# Minibinder design against a DNA-binding response regulator

The target is a DNA-binding response regulator from Muribaculaceae.

Target sequence: MRVHKVGLLLSSPLLTSGLHDTLLRAHGLNIIDITERTTPESYTQRVSAESPSLMIVDPFTAHYCPVDVPSMLLTTCQVPDNVRDGHVAIASIYDSTESIVSKIRTFVNPSATGGDQRGSDLSPRERDVIMHIVKGLSNKEIAAQMNVSVNTVMTHRRNIASKLEIHSPAGLTIFAIATGMVKIDEVAI

Starting binder sequence: SEKAEIRKELKDMLYEYEARAEAYKAEFQRLMGRDGKKYIETYKEFEAWDKDFYDRFEKKWDMLN

All structures and binding outcomes here are computational predictions, and none has been measured.

1. G33I/Y54S comes out behind the starting binder in the prediction. Binder Y54 lies against target G171 and I174, whereas serine only grazes I174. New contacts from binder I33 to target R2 and binder W61 to target T173 do not compensate. Lost aromatic packing is a plausible cause, though the replacements are not tested separately. The starting binder remains the template, the best design so far, on which each mutant is built.

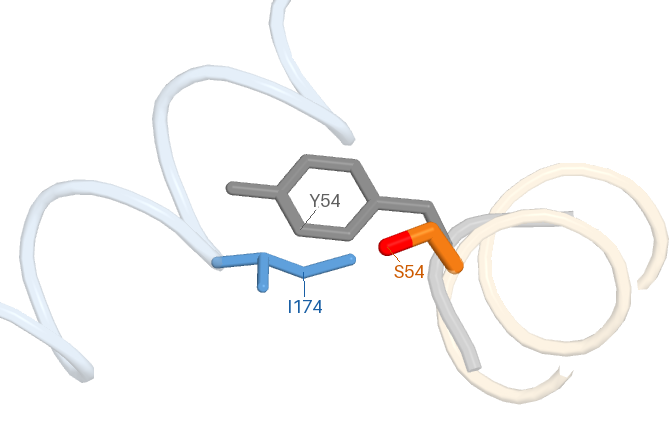
Y54S beside target I174, with the old binder laid onto the new pose, the old side chain gray, the new one orange and the target blue. Here and below, any dashes link polar atoms that lie close in one sampled model; a bond that most other predictions lack is treated as absent in the text.

2. With L14G, computed binding goes down sharply. Binder L14 rests against target T173 and I184, while glycine keeps only a faint contact with I184. The pose shifts, and new contacts, including a salt bridge from binder K11 to target D85's distant counterpart D185, fail to rescue it. Glycine probably costs both hydrophobic packing and stability in the first helix. The template keeps L14.

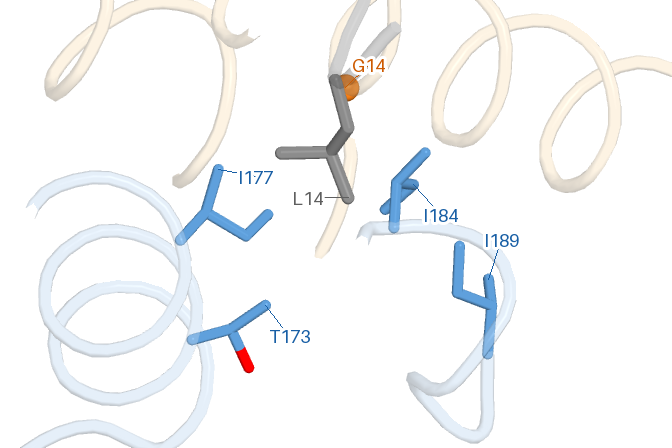
L14G with target T173, I177, I184 and I189.

3. Q29P/I40K is predicted to bind far worse and is dropped. Binder Q29 and I40 only brush target N82 and H63, respectively, and neither new residue finds a lasting partner in the shifted pose. Such small contact losses hardly explain the result. Proline may disrupt the first helix, but its effect cannot be separated from that of the lysine.

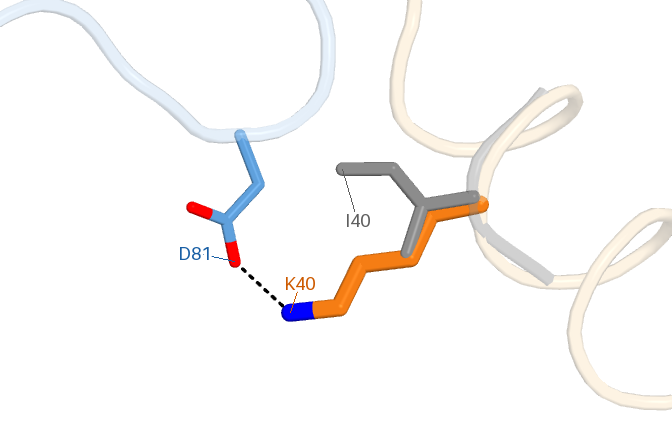
I40K near target D81, with the old binder laid onto the new pose.

4. K44R leaves computed binding about the same. Binder K44, in the second helix, has no stable target contact, while arginine hydrogen-bonds to the backbone of target D85 and H87. The cost of ordering and desolvating a long, charged side chain may cancel the value of those bonds. The template is unchanged.

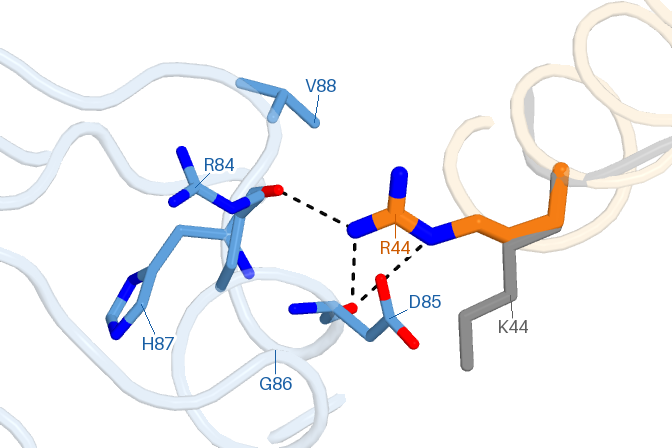
K44R with target R84 through V88, the old binder superimposed on the new pose.

5. F28I comes out roughly level in the prediction. Binder F28 sits against target P80, N82 and V83. With isoleucine the pose shifts, so that this position meets target P110 and binder M32 reaches target H4. One set of contacts seems to be traded for another of similar worth, and the replacement is not kept.

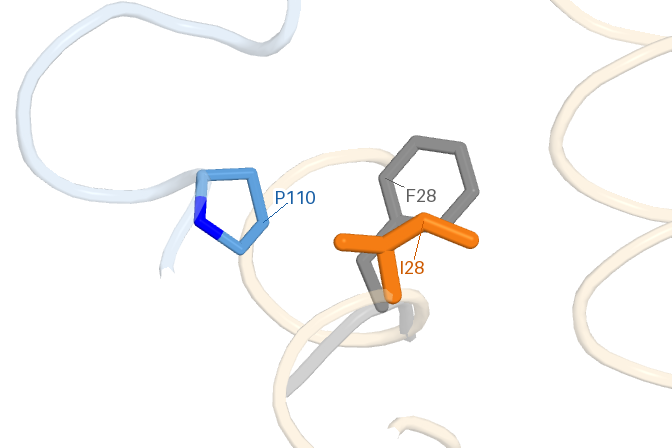
F28I beside target P110, with the old binder laid onto the new pose.

6. With A21R, computed binding goes up. Binder A21, in the first helix, makes no lasting target contact. Arginine forms a salt bridge with target D116, hydrogen-bonds to the backbone of G114 and leans on A178. The pose shifts, adding hydrogen bonds from binder R7 to the target I189 backbone and binder Q29 to target S111, plus contact between binder M32 and target H4. Arginine's reach and charge probably let it engage a target loop that alanine cannot. This mutant becomes the template.

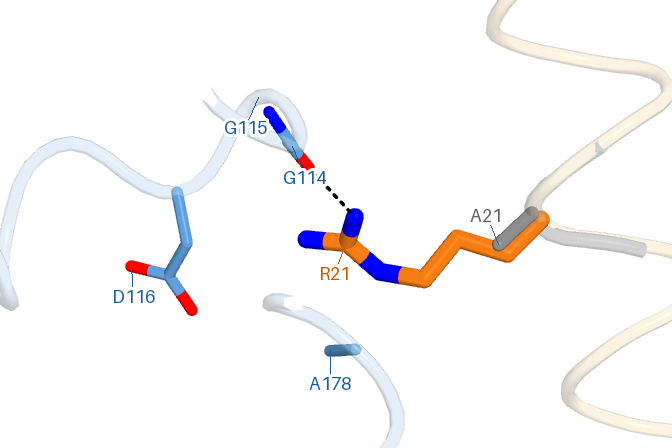
A21R with target G114, G115, D116 and A178, the old binder superimposed on the new pose.

7. F53R is predicted to bind worse. Binder F53 covers target I174, but arginine finds no steady partner. Other contacts also disappear, including the hydrogen bond from binder Y54 to target R118. The nonpolar surface of I174 likely suits a ring better than a charged group, and the template retains F53.

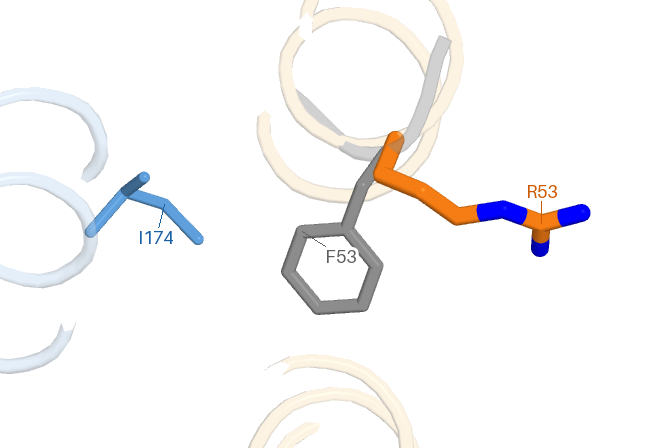
F53R beside target I174.

8. E18Q/Q29N makes little difference to computed binding. Binder Q18 keeps the glutamate's contact with target I184 and adds I177. At binder position 29, a hydrogen bond to target S111 gives way to a backbone hydrogen bond with target R2, while binder Y54 loses its bond to target R118. Gains and losses appear to balance, and neither replacement is carried forward.

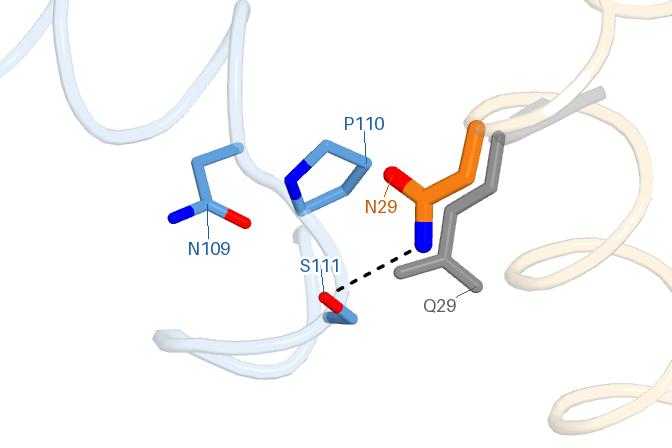
Q29N, from E18Q/Q29N, with target N109, P110 and S111.

9. Q29N alone is predicted to bind about as well as the template. Asparagine preserves the hydrogen bond to target S111 and adds a backbone hydrogen bond with target R2. The shorter amide seems an adequate substitute with no advantage, so Q29 stays.

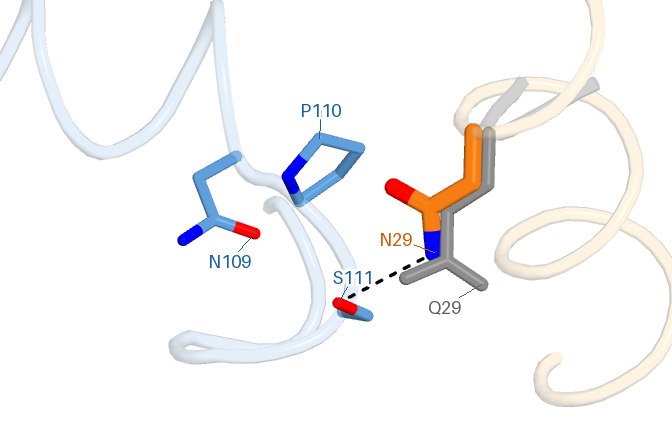
Q29N with target N109, P110 and S111.

10. R21N/I40W falls behind in the prediction and is set aside. Binder N21 loses the arginine's bonds to target G114 and D116 and scarcely reaches A178. Binder W40 holds none of the isoleucine's contacts with target D68, V69 and P70. The pose shifts, and binder M32 leaves target H4 and S53. Asparagine may be too short, tryptophan too bulky, or both.

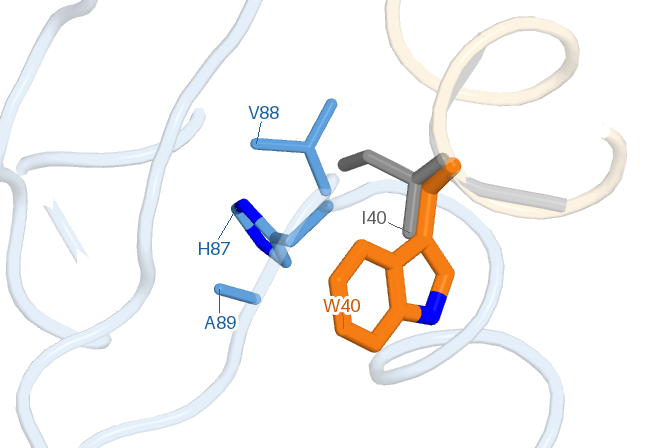
I40W with target H87, V88 and A89, the old binder laid onto the new pose.

11. With F28L, computed binding is essentially unchanged. In the current pose, binder F28 has no consistent target contact, and leucine just skims target P110. Binder K44 gains hydrogen bonds to the backbone of target D85 and H87, but binder Q29 loses its bond to target S111, possibly an even exchange. The template stays as it is.

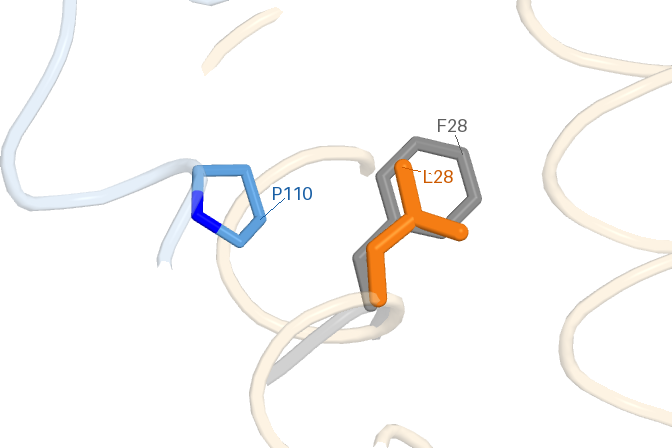
F28L beside target P110.

12. E18Q comes out about even in the prediction and is not adopted. Both side chains lie against target I184, and binder K25 gains contact with target S111. The negative charge at binder position 18 therefore seems to matter little.

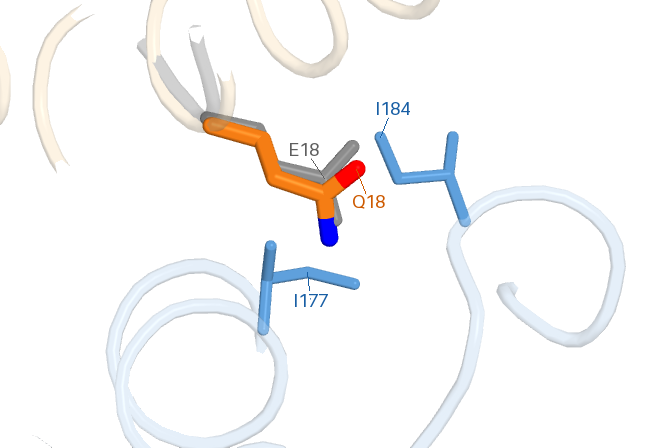
E18Q with target I177 and I184.

13. K25L brings no clear change in computed binding. Binder K25 lightly contacts target P110, S111 and G114, whereas leucine settles more firmly against P110 and G114. Binder R21 also gains a hydrogen bond to the target A178 backbone. The closer fit is apparently insufficient by itself, and the template is unchanged.

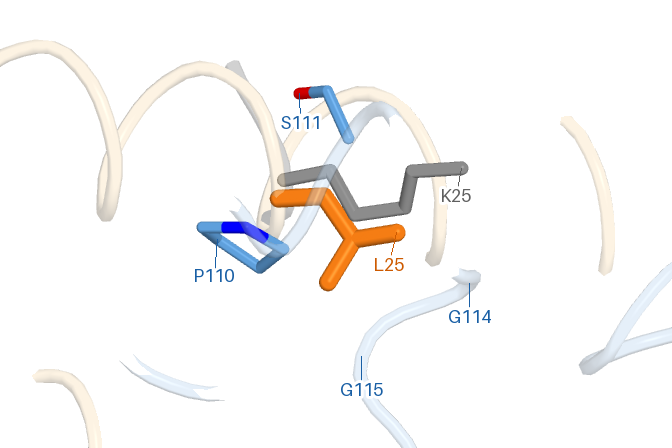
K25L with target P110, S111, G114 and G115.

14. K44R, now on the template carrying A21R, is predicted to bind about equally well. A marginal contact with target D85 becomes a hydrogen bond to its backbone. Other contacts reshuffle: binder Y43 gains target F107 as binder M32 loses it, and binder Q29 releases target S111. With no evident net benefit, K44 stays.

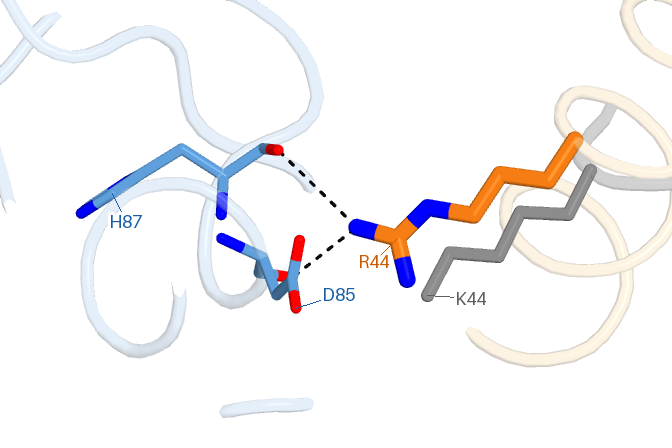
K44R with target D85 and H87.

15. K25L/Y39F comes out ahead in the prediction. Binder L25 again fits against target P110 and G114, and binder R21 bonds to the target A178 backbone. Binder F39 keeps the tyrosine's contact with target F107 and adds P70, while binder Y43 also meets F107. Removing the hydroxyl may help the ring settle into this nonpolar patch. Since K25L alone is neutral, Y39F appears to make the difference, though it may need L25 alongside it. Both replacements enter the template.

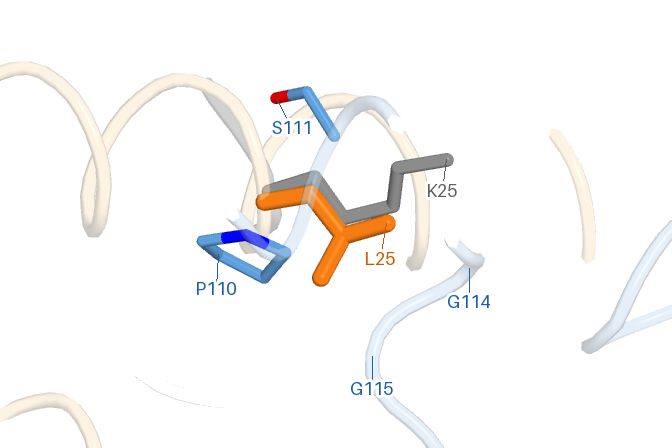
K25L, from K25L/Y39F, with target P110, S111, G114 and G115.

16. Q29N on this template leaves computed binding about where it is. Binder Q29 hydrogen-bonds to target S111, whereas asparagine makes only glancing contact with target R2 and S111. That bond thus seems to contribute little by itself. The replacement is not kept.

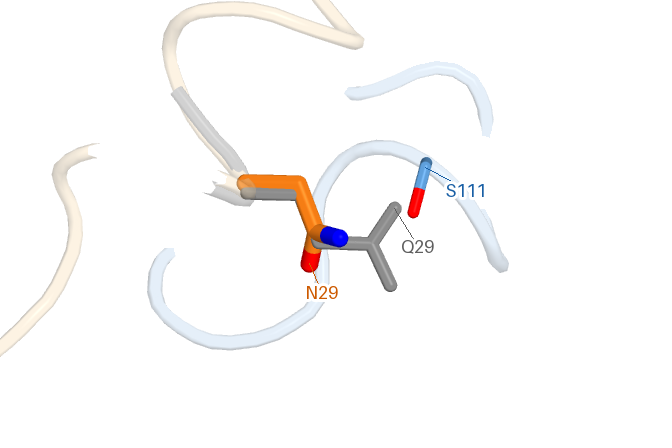
Q29N beside target S111.

17. F28Y/R34Q roughly ties with the template in the prediction. Unlike the unengaged phenylalanine, binder Y28 contacts target F107 and P110 and hydrogen-bonds to the F107 backbone. Binder Q34 stays against target R2 without the arginine's like charge. However, binder R7 loses its hydrogen bond to target I189, and binder L64 loses contact with the same residue, perhaps offsetting the gains. Neither replacement is retained.

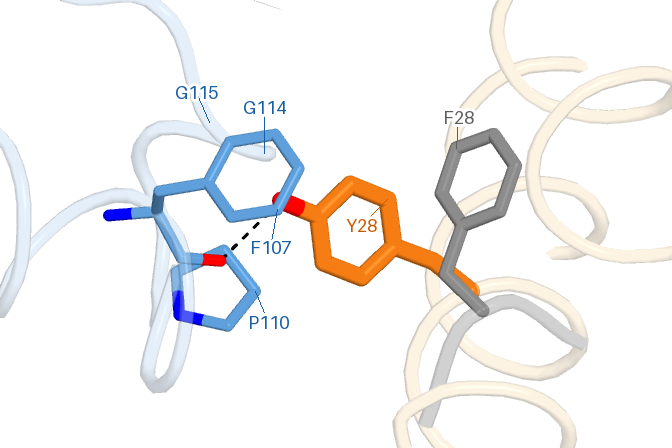
F28Y with target F107, P110, G114 and G115.

18. F28L, on the template carrying A21R/K25L/Y39F, is predicted to bind better. Leucine only grazes target P110, where phenylalanine has no lasting contact. The larger changes are nearby: binder L25 gains a backbone hydrogen bond with target S111, and binder Q29 bonds to the target V108 backbone and rests against N109. The smaller side chain may let its neighbors seat more closely. Because F28L is neutral in mutant 11, its benefit appears to depend on K25L, Y39F or both. This mutant becomes the template.

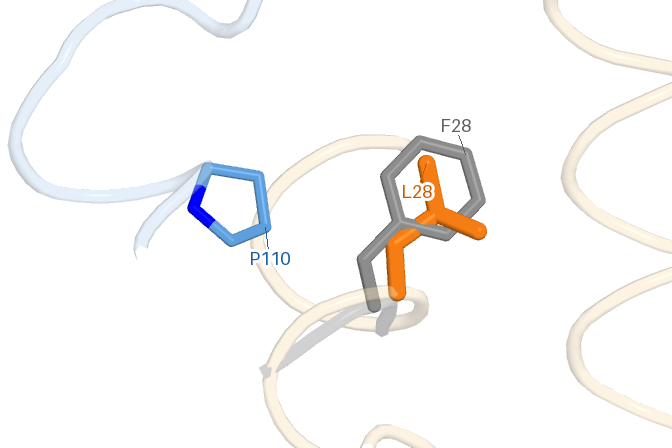
F28L beside target P110.

The best design overall is mutant 18, which carries A21R/K25L/F28L/Y39F. It comes out far ahead of the starting binder in the prediction, and its interface is modelled with confidence.

Final binder sequence: SEKAEIRKELKDMLYEYEARREAYLAELQRLMGRDGKKFIETYKEFEAWDKDFYDRFEKKWDMLN

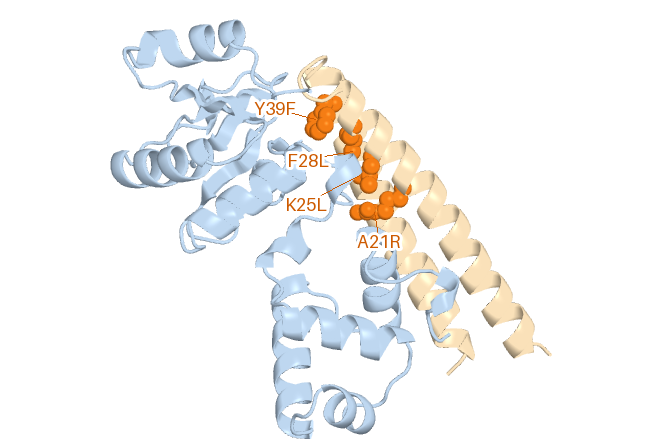
The whole final complex, with the target pale blue, the binder pale orange and the side chains of A21R/K25L/F28L/Y39F as orange spheres.

The predictions favor a binder that covers the largely nonpolar target surface from P169 to I189 with substantial hydrophobic side chains. Binder L14 and Y15 meet target I184, while binder Y17, F53, Y54 and F57 surround target I174. Binder L10, W61 and L64 gather around target I189. Hydrogen bonds accompany this packing, including those from binder R7 to the target I189 backbone and binder E58 to target S168.

Along the first helix, the predictions favor a long hydrogen-bond donor at binder position 21. In the final model, R21 bonds to the backbone of target G114 and A178 and no longer shows the D116 salt bridge, so reach may matter more than charge pairing. Leucines at binder positions 25 and 28 suit the region around target P110 when combined with phenylalanine at 39, which faces target P70 and F107. Binder M32, I40 and Y43 extend that second patch. Binder positions 18, 29 and 44 tolerate conservative polar replacements without a computed gain.

The predictions argue against glycine at binder position 14 and arginine at 53. Serine at 54, proline at 29, asparagine at 21, isoleucine at 33 and lysine or tryptophan at 40 are also suspect, although each appears only in a paired mutant. Extra hydrogen bonds alone often leave computed binding unchanged, and a neutral replacement can be worth retesting once its neighbors change.